The target is an FeS cluster biogenesis domain-containing protein from an unclassified Chloroflexota bacterium, and the sequence used may represent a single domain of it. The binding site spans exposed strand edges, the face of a neighbouring helix and the surrounding loops.

Target sequence: MVELTPVALEKLNEVRGAAPERPILRVYVAGRSCSGYQYGLALDDAPSTDDTVFERGGITIAVDPVSAPYVEGATIDHVETSDGTGFTVRNERYASDGGCGSGGCACGNR

The starting design was a 71-residue minibinder: SPNRPHIFSFNAKRGGKIRDYILLLERKGKNIYLGRAYYKDGDELKVLTFEIEASSLDEARRILEELVKRQ

Predicted structure:
């Protein structure tokens, strides 16, 4: 299961309202870093055949089968820092299991 | 749909203030992306739209961020 914080839900609903033809929130693994998996968010018009599909806060969420094991238990947040605001996806299950070998942790900040 | 828009967050200084954007990037064709940047102006959600030539999503994101800074 994926959780959405109230702030993330509000922000996603704003963006979804601007693209009503794509009501599905797609959560996926974009890569890995030393601090964990790098996640991505996208809007989609429909789930694919083998997607995991569920609903949170009125938002239908789809996760592809490759990403599903790594998305399970994740929290989508929208955080505000002195450097600005942004969506984050964190998963305590994999926070230190990013598979970063030698490239250093700085590469995961891109 | 195969060319779904990807969501990113971005912030930029505007007149000494930090403005927060949500960026959407959608591949429309070979090396062509449609970039949209959403921000709130008071209670109103506004959008900036750009056509971006880039060879990858990461490059398109960097270009969109630069274009937004110039607005």

All structures and effects described here came from computational prediction, and none was measured. Each variant was built on the best design so far, called the reference, and compared with it.

At the start, the binder's first strand paired with the target through backbone hydrogen bonds from P5 to target L43 and from I7 to target L41. Binder I22 and L24 lay against a hydrophobic patch formed by target V15, L43 and F87. Around this centre, binder R4, E26 and K40 formed salt bridges with target D44, R22 and E14, respectively.

N11G left predicted affinity essentially unchanged. Binder N11, on the first strand, had hydrogen-bonded to the backbone of target D83 and rested against G84, whereas glycine only grazed target T85. The asparagine's contacts therefore seemed to contribute little in this setting. The starting design remained the reference.

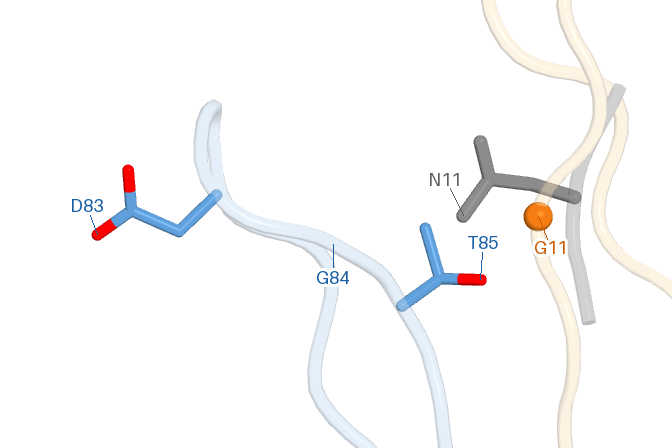
N11G beside target D83, G84 and T85, with the old side chain in gray, the new one in orange and target residues in blue. The close-ups each come from a single predicted structure, whose polar contacts are dashed; the text follows the consensus of the predictions, so the two can differ.

L24V+K40A was predicted to destabilize the complex. Binder L24 had reached from the second strand to target V15 and L43, and K40 on the third strand had paired with target E14. The variant could not be placed reliably, so its contacts were unknown. Shortening a hydrophobic side chain and removing a salt bridge were both plausible causes, and the pair was not kept.

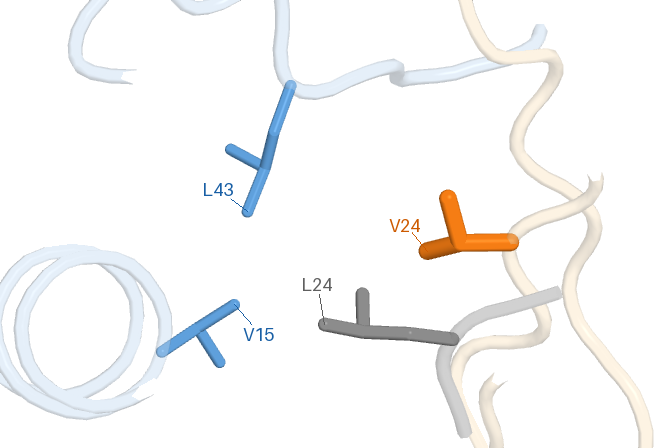
L24V, shown with target V15 and L43.

With I7A+E26I, predicted affinity decreased. Binder I7 had been nestled among target L41, A42, L43 and F87, while binder E26 had complemented the charge of target R22. Again no dependable binding geometry emerged. Alanine would fill much less of the hydrophobic patch and isoleucine cannot form a salt bridge, so either substitution may have been responsible. Neither was retained.

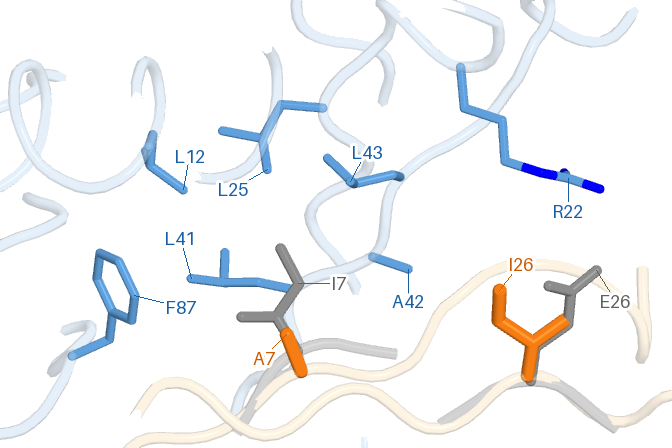
I7A+E26I laid onto the earlier design's pose, with target residues including R22, L41, A42, L43 and F87.

H6W was predicted to destabilize the complex and was set aside. Binder H6, in the pairing strand, had hydrogen-bonded to target Y28 and lain against Y28 and A42. The tryptophan variant's placement was too uncertain to interpret, but its fused rings may have been too bulky for the space beside the paired strands.

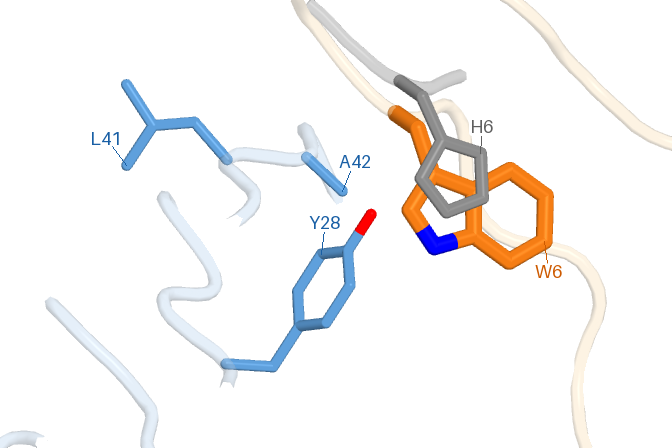
H6W with target Y28, L41 and A42.

D20L made no appreciable difference to predicted affinity. Binder D20, on the second strand, had hydrogen-bonded to target T85 while sitting near the like charge of target E80. Leucine made no persistent contact, and the binder adopted a different pose. Relief of repulsion might have offset the lost hydrogen bond, although the altered pose made that reading tentative. The reference stayed the same.

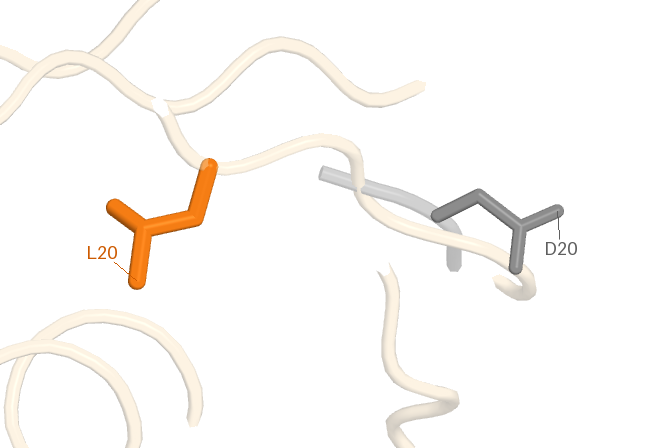
D20L, with the old binder laid onto the new pose and no target residue near enough to draw.

Predicted affinity decreased with H6N+K40F. The substitutions removed the binder histidine ring that had met target Y28 and the lysine charge that had met target E14, and no trustworthy complex was obtained. This variant, like the one containing K40A, lacked a positive charge at binder position 40, but a second substitution in each case prevented assigning the loss to that charge. The pair was dropped.

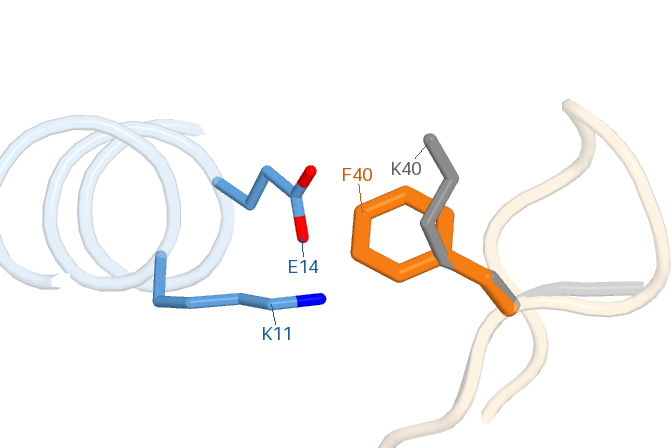
K40F laid onto the earlier design's pose, beside target K11 and E14.

D20E+K40R increased predicted affinity. Binder E20 hydrogen-bonded to target H78 and lay against H78 and T85, and the close approach to target E80 was gone. Binder R40 preserved the salt bridge with target E14. Elsewhere, binder N11 gained contact with target T85, including a hydrogen bond to its backbone, while binder L45 lost touch with target E14.

Both substitutions kept their charge and extended their reach. The extra methylene of glutamate plausibly brought a new partner within range, though its contribution could not be separated from the arginine's. This variant became the reference.

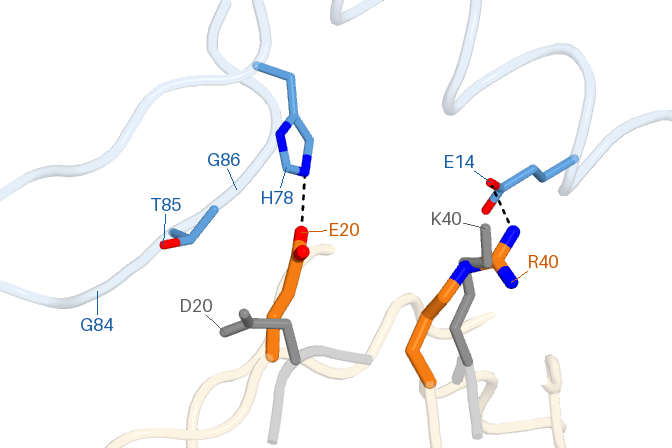
D20E+K40R with target E14, H78, G84, T85 and G86.

S55R was neutral for predicted affinity and was not adopted. This binder loop position had no lasting target contact as either serine or arginine. Small rearrangements around target T85, which gained a hydrogen bond from binder E20 and lost packing with binder N11, had no evident net effect.

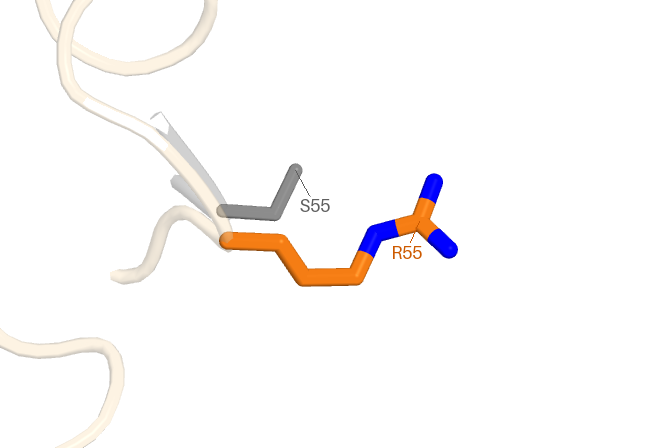
S55R, with no target residue close enough to be drawn.

P5A produced a large increase in predicted affinity. Binder P5 had pressed against target R22 and L43. Alanine gave up that packing here but kept the backbone hydrogen bond to L43. Binder R36 gained a salt bridge with target E21, while also approaching the like charge of target R22. Binder L45 returned to target E14, and binder H6 lost contact with target A42.

These contacts alone did not explain so large a gain. Proline restricts backbone geometry and lacks an amide hydrogen, so replacing it may have allowed more regular strand pairing. P5A was carried into the reference.

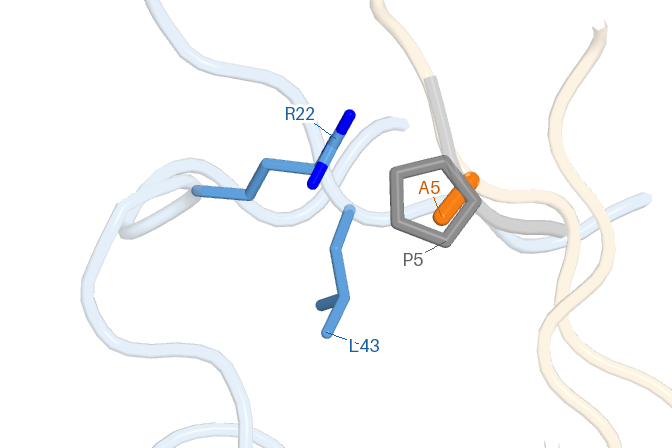
P5A next to target R22 and L43.

A5N+I7F was predicted to destabilize the complex strongly. The backbone hydrogen bonds to target L41 and L43 survived, and binder N5 lay against target R22 and L43, much as proline had. Binder F7 reached target L12 and still touched L41, A42 and F87, but no longer L43. Binder L24 also lost contact with target V15.

The rigid phenyl ring may have wedged the hydrophobic surfaces apart, or asparagine may have suited the strand poorly. Whichever mattered more, touching additional target residues did not ensure a better prediction, and the variant was discarded.

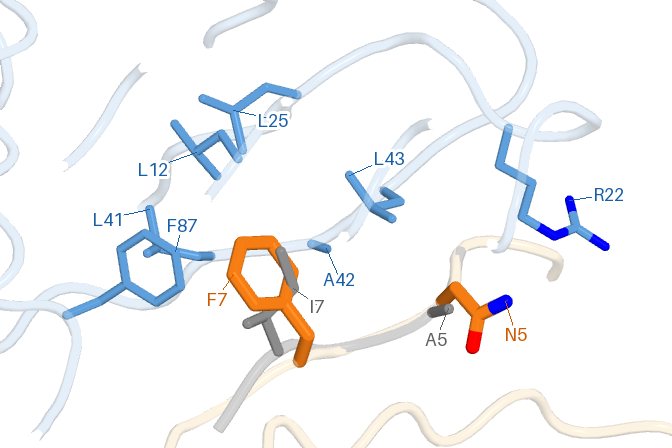
A5N+I7F among target residues including L12, R22, L41, L43 and F87.

Predicted affinity rose with H6Y+I7L. Binder Y6 rested against target Y28 in place of the histidine's hydrogen bond. Binder L7 kept the backbone hydrogen bond to target L41 and the packing with L41 and F87, while giving up A42 and L43. Binder N3 gained contact with target D45, and the salt bridge from binder R36 to target E21 disappeared, suggesting that it had not been essential.

Tyrosine offers a broad aromatic face without the fused rings of tryptophan, and leucine may fit the patch more comfortably than isoleucine. Neither was tested alone, and they entered the reference together.

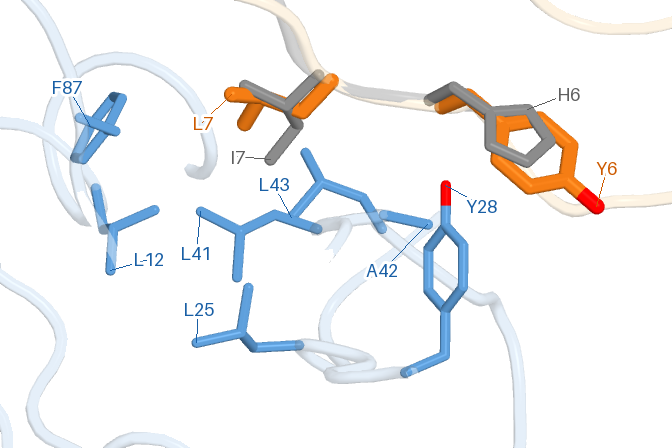
H6Y+I7L with target residues including Y28, L41, A42, L43 and F87.

F8Y+K30R had no clear effect on predicted affinity. Binder position 8 lay in the pairing strand and position 30 in a loop, but neither engaged the target consistently before or after these conservative substitutions. The reference was unchanged.

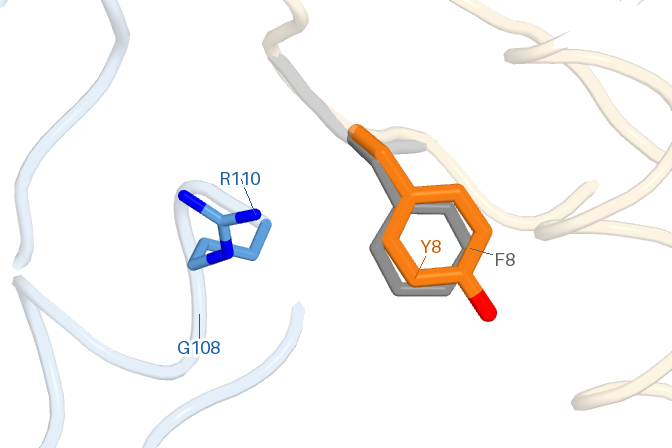
F8Y with target G108 and R110.

R4Q+N11T lowered predicted affinity. Binder R4, in the loop before the first strand, had formed a salt bridge with target D44 and lain along R26, A42 and D44. Glutamine still touched A42 and D44, but lost the charge pairing and the contact with R26. A new backbone hydrogen bond from binder S1 to target D44 did not compensate. Because binder T11 reproduced the asparagine's contacts with target G84 and T85, R4Q was the likelier cause. The pair was not kept.

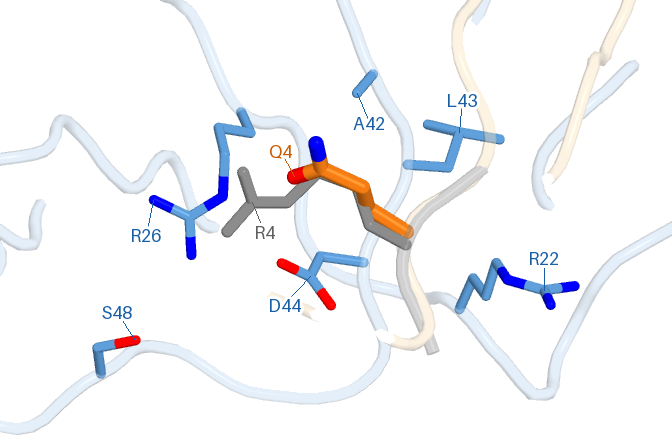
R4Q with target residues including R26, A42 and D44.

R4Y on its own was predicted to destabilize the complex. Tyrosine maintained the packing against target R26, A42 and D44 but could not form the salt bridge, and binder N3 lost its contacts with target D45. Binder E20 hydrogen-bonded to target T85 again, while target E21 regained its pairing with binder R36 and came near the like charge of binder E26. Together with the glutamine variant, this suggested that attraction to target D44 outweighed any repulsion from target R26. Arginine stayed in place.

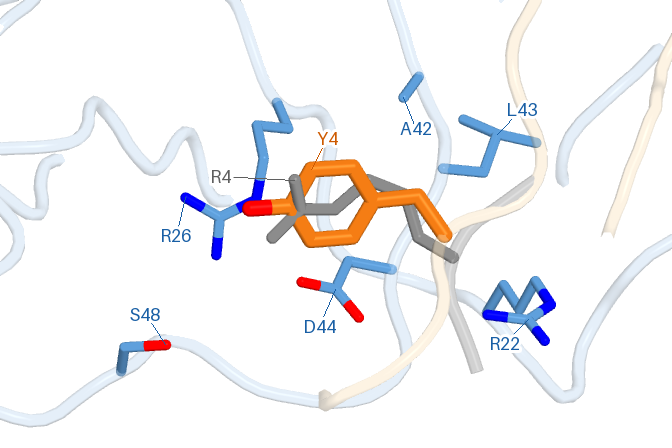
R4Y with target residues including R26, A42 and D44.

Predicted affinity held level with E51T+D58M. Binder position 51, on the fourth strand, and position 58, on the helix, made no sustained target contact in either form. Removing their negative charges offered no apparent benefit, and the reference was retained.

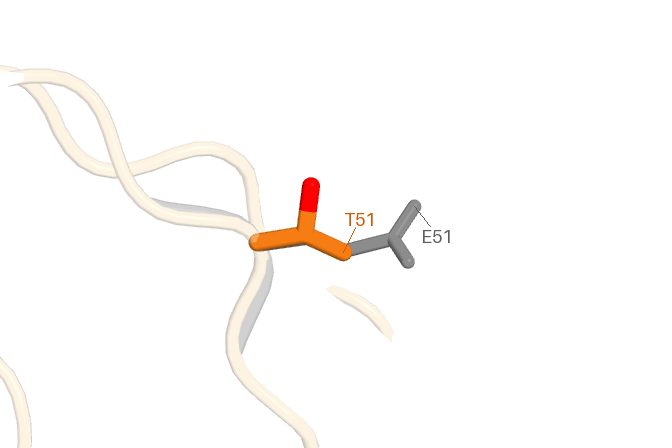
E51T, with no target residue within drawing range.

I63R+K69R likewise left the predicted stability of the complex about the same. These binder helix positions did not engage the target before or after substitution, which was consistent with the lack of effect. Neither substitution was carried forward.

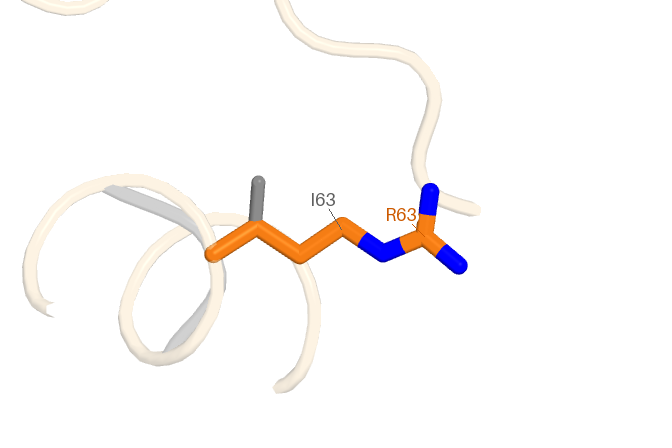
I63R, with no target residue near enough to show.

The best design overall was the reference established by H6Y+I7L, which carried P5A+H6Y+I7L+D20E+K40R relative to the start. Its predicted affinity was much higher than that of the starting design, and its interface was modelled with confidence.

Final sequence: SPNRAYLFSFNAKRGGKIREYILLLERKGKNIYLGRAYYRDGDELKVLTFEIEASSLDEARRILEELVKRQ

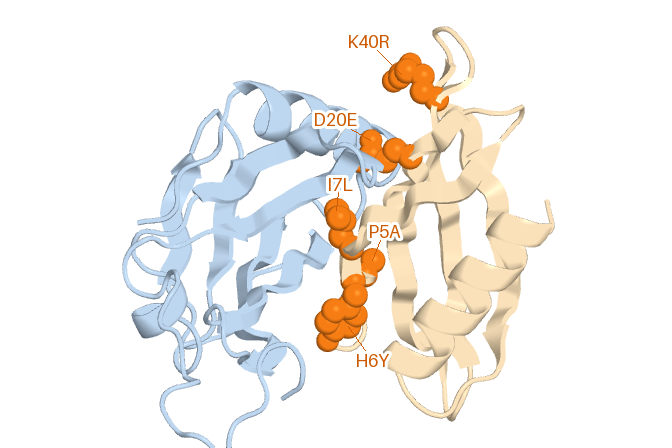
The whole final complex, with the target in pale blue, the binder in pale orange and side chains that differ from the start as orange spheres.

For this target, the predictions favored a binder strand paired with the backbone of target L41 and L43. Binder position 5 did best with small alanine, the clearest single gain. Tyrosine at binder position 6, against target Y28, worked together with leucine at position 7, against target L41 and F87. Binder I22 and L24 completed the hydrophobic centre over target V15, L43 and F87, although neither was tested alone.

At the rim, the predictions favored binder arginine at position 4 for target D44, and the combination of glutamate at 20 for target H78 with arginine at 40 for target E14. The best design also kept binder E26 opposite target R22. They argued against proline at binder position 5, tryptophan at 6 and an uncharged residue at 4. Less certainly, because these came in pairs, they disfavored asparagine at 5 or 6, alanine or phenylalanine at 7, valine at 24 and loss of charge at 26 or 40. Substitutions at positions without steady target contact brought no predicted advantage.